# A nanobody on the helices of GSK3-beta interaction protein

A leucine projecting from a helix lay at the heart of this site on GSK3-beta interaction protein from Xenopus tropicalis, ringed by nonpolar side chains of the starting nanobody.

Target sequence: MEVDYNPMDLPVNTVYEDESEFRDLEGTDVKDMCLEAEAIVNDVLFAVGNMFVSKTLPCAVDVAYINVEIKEGTRYCLELTDAGLRVAGYAFDHLAEGLCSQYHETVYSLLDSLSPAYREAFGNALLQRLEALKRDGQS

Starting nanobody: EVQLVESGGGLVQPGGSLTLSCAASGFPVSFDFMAWYRQAPGKKRELVAFIAGDSGTRYMDSVKGRFTISRDNAKNSVYLQMNSLRAEDTAVYYCAAMPGFYAFSSWGQGTLVTVSS

Modelled complex:
Amino acid sequence: MEVDYNPMDLPVNTVYEDESEFRDLEGTDVKDMCLEAEAIVNDVLFAVGNMFVSKTLPCAVDVAYINVEIKEGTRYCLELTDAGLRVAGYAFDHLAEGLCSQYHETVYSLLDSLSPAYREAFGNALLQRLEALKRDGQS
Amino acid sequence: EVQLVESGGGLVQPGGSLTLSCAASGFPVSFDFMAWYRQAPGKKRELVAFIAGDSGTRYMDSVKGRFTISRDNAKNSVYLQMNSLRAEDTAVYYCAAMPGFYAFSSWGQGTLVTVSS
């Protein structure tokens, strides 16, 4: 019952009513990059040193930023838009001016390019899941 | 709704080649996790090959060097090139696609490959 968020509403005000940006997007089939960023982090966190959606850079329907430290120790700030993901900086919460970087369609492709340790950890986990799949009784 | 449709199976002589295709249809899927499985009559299903990222292909030992998995993201499709086919490769081949690590997609109905004189 309490508060959900809209662009201008941090939970203080309410409400009795639950009108968040999340709810709005459910009805329109429009991607929300801020929500996508959280799902992305949850998908791969086990295969990196640290990863989280930026709390200081924009987190919106059209763009979000993800901080990642790969197991090798290097830090990146990633930009997520409808064009995909790219390296936007080389420190948490920092955007490098004028950086031209390749867009990747998925976080998996991007992290594969940056981190041999990610590649190994994720590949082994994926193998385990694929070997566990069953045709009968699969949901 | 996402569906997987395998095609390209058929009858081929030992030493021959086939290319299997798996097309995904429905709402868009970012397919980094594509796999081929096979199941011969009376045997357990076995993983044949999978893609684990842009350059991360892996193959089971029995097919290494003979089979090649590839992907065309523009067509939401994955392929299995099968060369130097042997009688023991006779099976129904299935593809699986996972849109994310913790997600599952359905299996296709399979495509039959028969390697016989």
């Amino acid at each position: 019952m309490e508060v959900d968020y809209n662009p201008m509403d941090l939970p203080v005000n309410t409400v009795y009513e639950d009108e968040s940006e999340f709810r709005d997007l459910e009805g329109t089939d429009v991607k929300d990059m801020c929500l996508e960023a959280e799902a992305i982090v949850n998908d791969v966190l086990f295969a990196v040193g640290n990863m989280f959606v930026s709390k200081t850079l924009p987190c919106a329907v059209d763009v979000a930023y993800i901080n990642v430290e790969i197991k090798e120790g290097t830090r990146y700030c990633l930009e997520l838009t409808d064009a995909g993901l790219r390296v936007a900086g080389y420190a948490f919460d920092h955007l490098a001016e004028g950086l031209c970087s390749q867009y990747h369609e998925t976080v998996y492709s991007l992290l594969d390019s940056l981190s041999p340790a990610y590649r190994e950890a994720f590949g082994n986990a994926l193998l385990q899941r694929l070997e566990a799949l069953k045709r009968d009784g699969q949901s | 709704e996402v569906q997987l449709v395998e095609s390209g199976g058929g009858l081929v002589q030992p030493g021959g080649s086939l290319t299997l295709s798996c097309a995904a249809s429905g709402f868009p899927v970012s397919f980094d996790f594509m796999a081929w499985y096979r199941q011969a009559p009376g045997k357990k299903r076995e993983l044949v090959a999978f893609i684990a990222g842009d350059s991360g292909t892996r193959y089971m030992d029995s097919v290494k060097g003979r089979f090649t998995i590839s992907r065309d993201n523009a067509k939401n499709s994955v392929y299995l090139q099968m060369n130097s086919l042997r009688a023991e490769d006779t099976a129904v081949y299935y593809c699986a696609a996972m849109p994310g690590f913790y997600a599952f997609s359905s299996w296709g109905q399979g495509t039959l490959v028969t390697v016989s004189s």

All structures, and all verdicts on whether binding rose, fell or held, were computed rather than measured. Residues are numbered sequentially along each chain, without an antibody scheme, and mutations always belong to the binder.

That leucine, target Leu126, initially met binder Phe33 in CDR1, Phe50 in CDR2, and Met98 and Phe101 in CDR3. Each design was built from and compared with the reference, the best design up to that point.

## CDR3 and the central helix

The first design put histidine in place of Phe27, serine in place of Ala52 and asparagine in place of Phe101, and in the modelled complex it bound less favorably than the reference. Phe101 had nestled against target Phe46, Phe122, Ala125, Leu126 and Arg129, whereas the other two positions had made little or no contact. A small polar amide probably suited that largely nonpolar patch poorly, but the new pose was uncertain and no mutation was isolated.

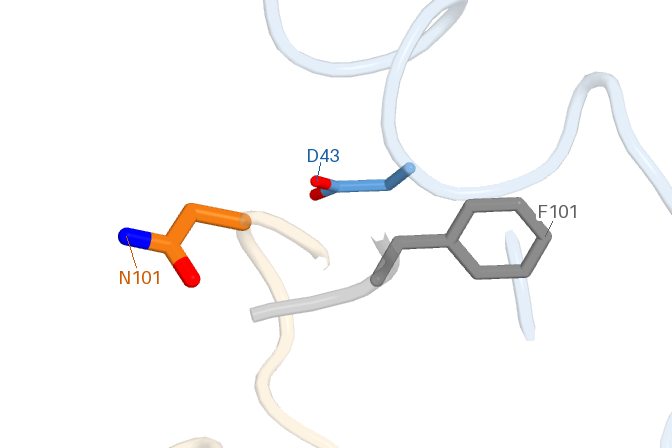
Asparagine in place of Phe101 near target Asp43, with the old binder overlaid on the new pose, the old side chain gray, the new one orange and target residues blue. Throughout, dashed lines are the polar contacts of just the one model drawn; the text counts only contacts that most of the models share.

Next came tyrosine in place of Asp32 and leucine in place of Met98, and predicted affinity worsened. Met98 had rested on target Leu126 and Arg129, while Asp32 had lacked a steady partner. Without a reliable new pose, the cause remained open.

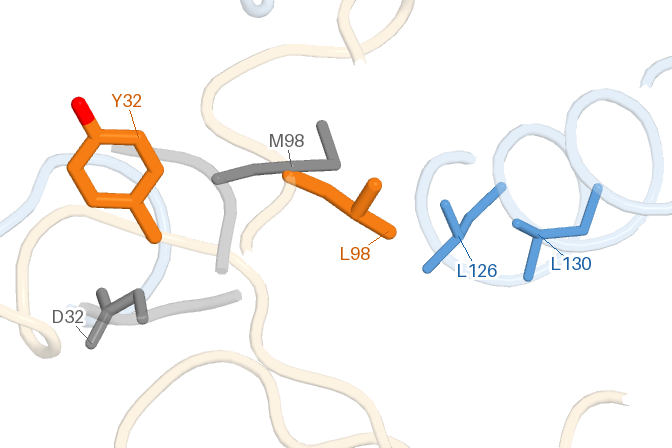
Leucine in place of Met98 and tyrosine in place of Asp32, overlaid with the old binder near target Leu126 and Leu130.

With proline in place of Phe104, the binder was expected to hold the target less avidly. Phe104 had made no lasting contact and the variant could not be placed confidently, so contacts did not explain the loss.

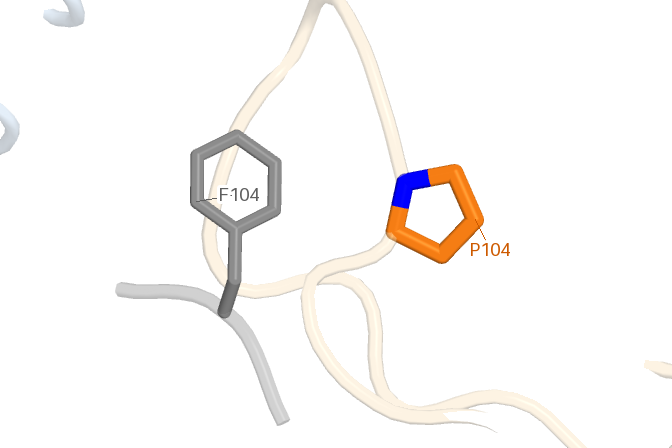
Proline in place of Phe104, overlaid with the old binder, with no target residue close enough to draw.

## The flanks of the nonpolar patch

A design with valine in place of Phe50, threonine in place of Arg58 and aspartate in place of Phe104 was modelled to bind about as favorably as the reference, which was retained. Val50 kept target Leu130 but lost Leu126, Thr58 met target Leu127, and Asp104 grazed target Arg129. The pose shifted, bringing CDR1 onto target Glu105 while binder Trp107 left target Leu133 and Arg135. Gains and losses may have cancelled.

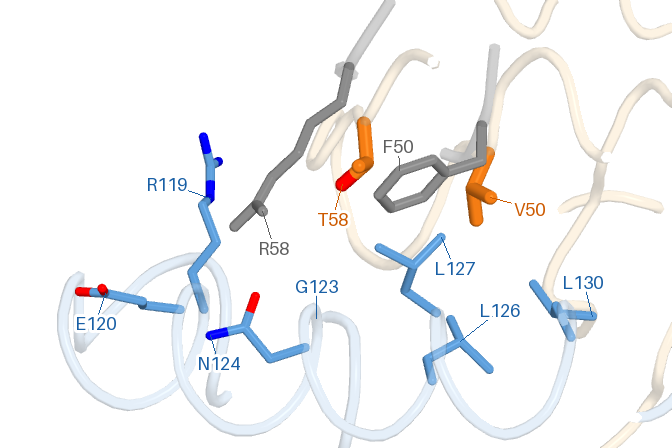
Valine in place of Phe50 and threonine in place of Arg58, with target residues including Leu126, Leu127 and Leu130.

Tyrosine in place of Asp32, threonine in place of Ala52 and proline in place of Phe104 followed, and computed affinity fell. Of the original residues, only Ala52 had even brushed the target, at Asp112 and Leu126. No dependable pose emerged to explain the result.

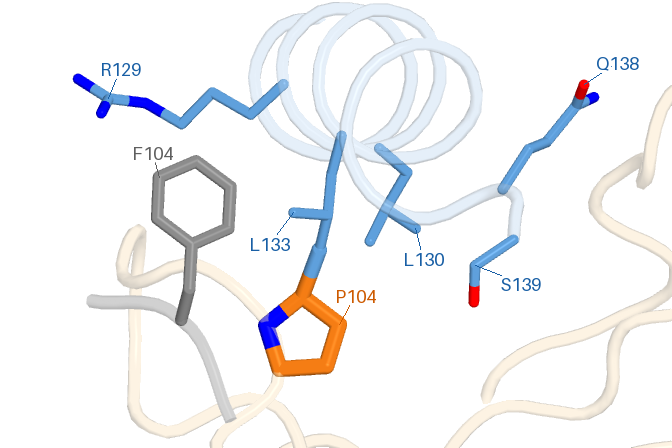
Proline in place of Phe104, with target residues including Arg129, Leu130 and Leu133.

With leucine in place of Phe33 and asparagine in place of Arg58, the binder was predicted to bind less avidly. Phe33 had lain against target Tyr108, Phe122 and Leu126, while Arg58 had only skimmed the helix. Altered packing was a possible cause, although the new contacts were unresolved.

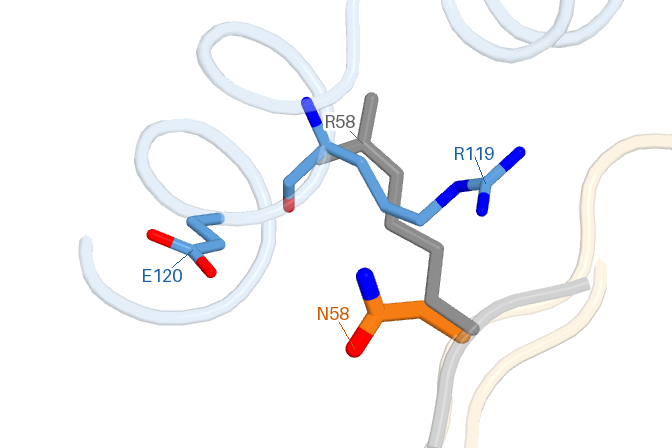
Asparagine in place of Arg58, overlaid with the old binder near target Arg119 and Glu120.

Threonine in place of Ser30, asparagine in place of Arg58 and isoleucine in place of Pro99 gave less favorable modelled binding. The original residues had touched the target lightly at most, and the new pose was unreliable, so contacts offered no explanation.

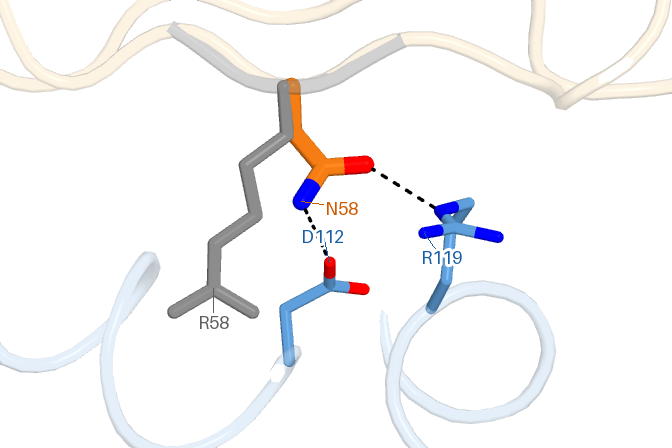
Asparagine in place of Arg58, overlaid with the old binder near target Asp112 and Arg119.

## Around target Tyr108 and Phe122

The next design carried isoleucine in place of Phe33 and leucine in place of Phe101, and predicted affinity was roughly maintained. Both rings had contacted target Phe122 and Leu126. Aliphatic side chains may have supplied enough nonpolar surface, though no trustworthy pose confirmed this. The starting nanobody remained the reference.

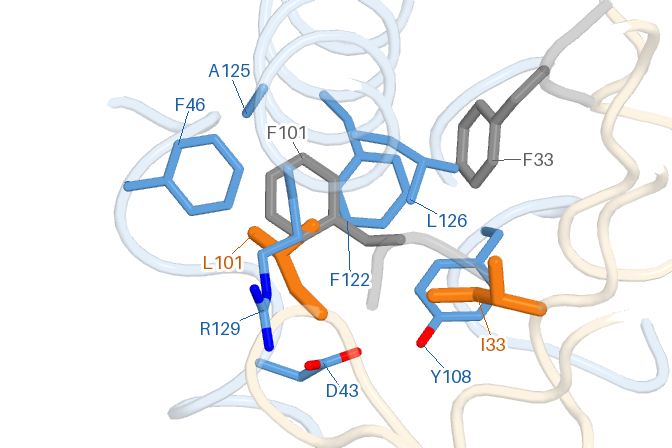
Leucine in place of Phe101 and isoleucine in place of Phe33, with target residues including Phe46, Tyr108, Phe122 and Leu126.

With tryptophan in place of Ala52, the binder was expected to bind far more avidly, and this design became the reference. Alanine had scarcely reached target Asp112 and Leu126, but the indole lay across target Phe122, Gly123 and Leu126. Binder Met60 also gained contact with target Leu127. Glycine leaves room on a helix surface, and the broad ring probably filled it while burying the neighboring nonpolar groups. Because the mutation came alone, the gain could be assigned to it.

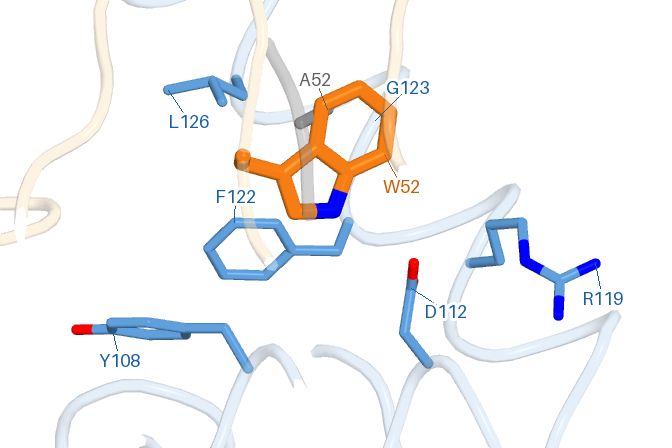
Tryptophan in place of Ala52, with target residues including Tyr108, Phe122, Gly123 and Leu126.

Isoleucine in place of Phe33 with threonine in place of Gly56 made modelled binding far less favorable than in the new reference. Phe33 had contacted target Tyr108, Phe122 and Leu126, while Gly56 had no stable partner. Glycine permits backbone shapes that threonine resists, so CDR2 may have been strained, but the pose was too uncertain to tell.

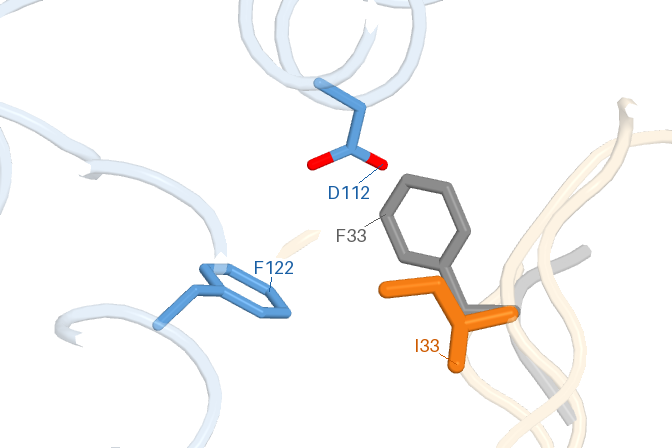
Isoleucine in place of Phe33, overlaid with the old binder near target Asp112 and Phe122.

Leucine in place of Phe31 was then paired with isoleucine in place of Phe33, and predicted affinity improved greatly. Both were carried forward. Unlike the phenylalanine before it, Leu31 settled against target Glu105. Ile33 kept target Tyr108 and Leu126 while giving up Phe122, and binder Phe101 gained a backbone hydrogen bond with target Asp43. Neither mutation was isolated, but Ile33 was evidently compatible with a good interface, which cast suspicion on Thr56 in the preceding design.

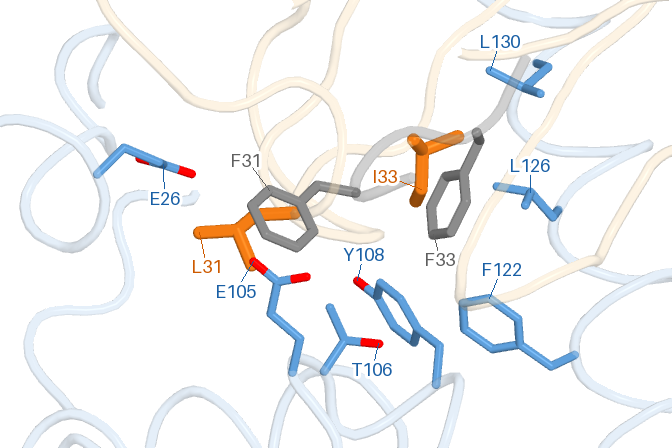
Isoleucine in place of Phe33 and leucine in place of Phe31, with target residues including Glu105, Tyr108 and Leu126.

## The rim of the site

With asparagine in place of Gly26, leucine in place of Met98 and valine in place of Pro99, the binder was predicted to bind less avidly. Met98 had spanned target Arg129, Leu130 and Leu133, of which leucine kept only Leu130. Val99 lost proline's faint contacts, and position 26 stayed unengaged. The pose shifted, and although binder Asp32 gained target Thr106 and Tyr108, binder Ser30 and Leu31 left target Glu105. That exchange may have been unfavorable.

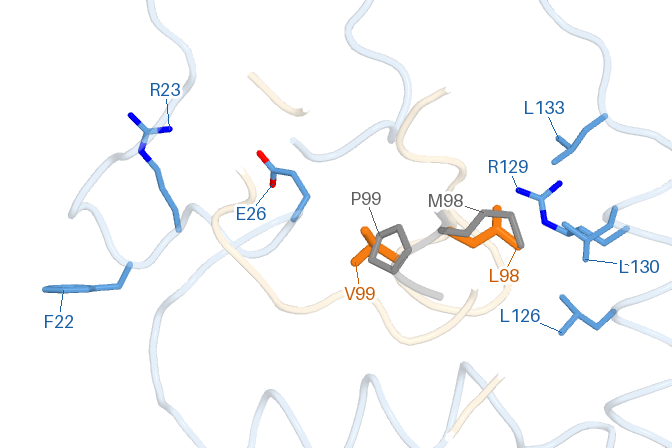
Leucine in place of Met98 and valine in place of Pro99, with target residues including Phe22, Arg23, Arg129, Leu130 and Leu133.

A design with leucine in place of Met98, proline in place of Phe104 and proline in place of Ser105 bound slightly more favorably in the modelled complex and became the reference. Leu98 held target Leu130 and Leu133 but lost Arg129. Phe104 had by now rested on target Glu19, and Pro104 added Tyr16 and Asp18 beside it. Pro105 firmed up a glancing contact with target Leu133, and binder Ser106 gained a hydrogen bond to target Glu19.

Adjacent prolines may have steadied the loop. Yet Pro104 alone had lowered predicted binding in the starting nanobody, so any benefit from it apparently depended on its surroundings.

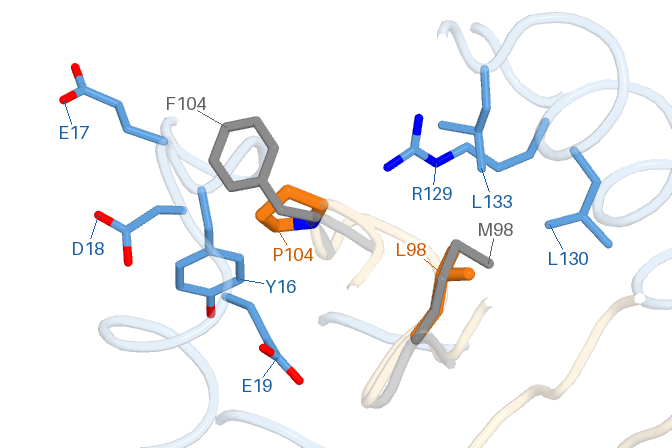
Proline in place of Phe104 and leucine in place of Met98, with target residues including Tyr16, Asp18, Glu19, Leu130 and Leu133.

Alanine in place of Asp54 came next, and computed affinity worsened sharply. Aspartate had sat against target Ser109, whereas alanine only grazed it and nearby Asp112. Farther away, binder Val2 and Phe27 lost target Arg23, and binder Ser30 lost its hydrogen bond to target Glu105. New CDR1 contacts with target Thr106 and Phe122 apparently did not compensate. The aspartate, hydrogen-bonded to target Ser109 in the starting complex, may have helped seat the whole nanobody.

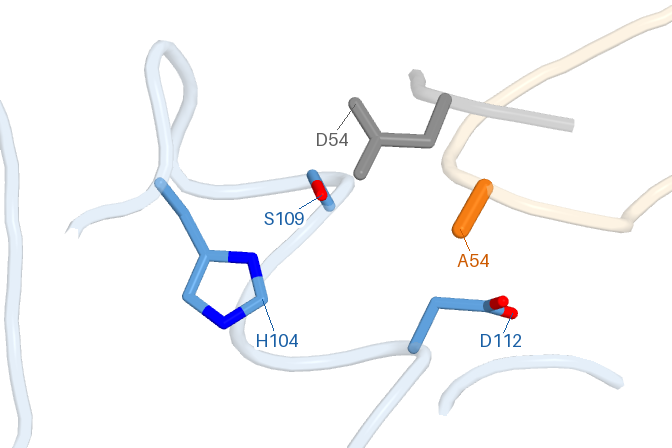
Alanine in place of Asp54, with target His104, Ser109 and Asp112.

## The whole interface

The best design overall carried Leu31, Ile33, Trp52, Leu98, Pro104 and Pro105. It was predicted to bind far better than the start, with a confidently modelled interface.

Final nanobody: EVQLVESGGGLVQPGGSLTLSCAASGFPVSLDIMAWYRQAPGKKRELVAFIWGDSGTRYMDSVKGRFTISRDNAKNSVYLQMNSLRAEDTAVYYCAALPGFYAPPSWGQGTLVTVSS

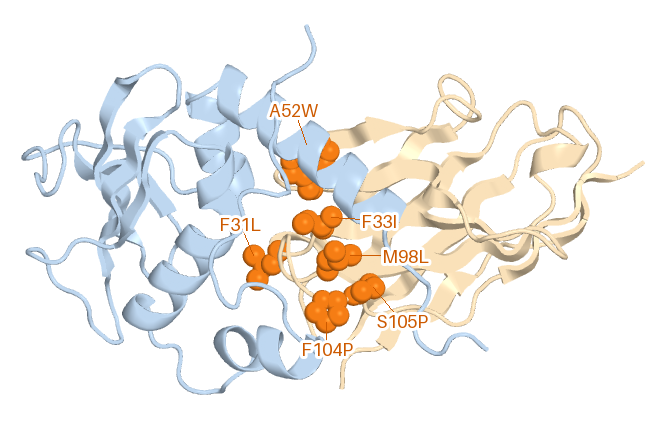
The final complex, with the target pale blue, the binder pale orange and side chains differing from the start as orange spheres.

The predictions favored nonpolar coverage of the target helix from Phe122 to Leu130. The clearest preference was for a large aromatic at binder position 52, over target Gly123. Binder Ile33, Phe50 and Phe101 completed that core, although some combinations tolerated aliphatic residues at 50 and 101. At the rim, the favored binder kept Asp54 beside target Ser109 and placed Ser30 and Leu31 against target Glu105. Its Leu98, Pro104 and Pro105 offered a slight advantage as a set.

The predictions argued against alanine at binder position 52 or 54, and against a lone Pro104 in the starting loop. More tentatively, since these mutations never came alone, they disfavored asparagine at 58 or 101, threonine at 56 and replacement of Pro99.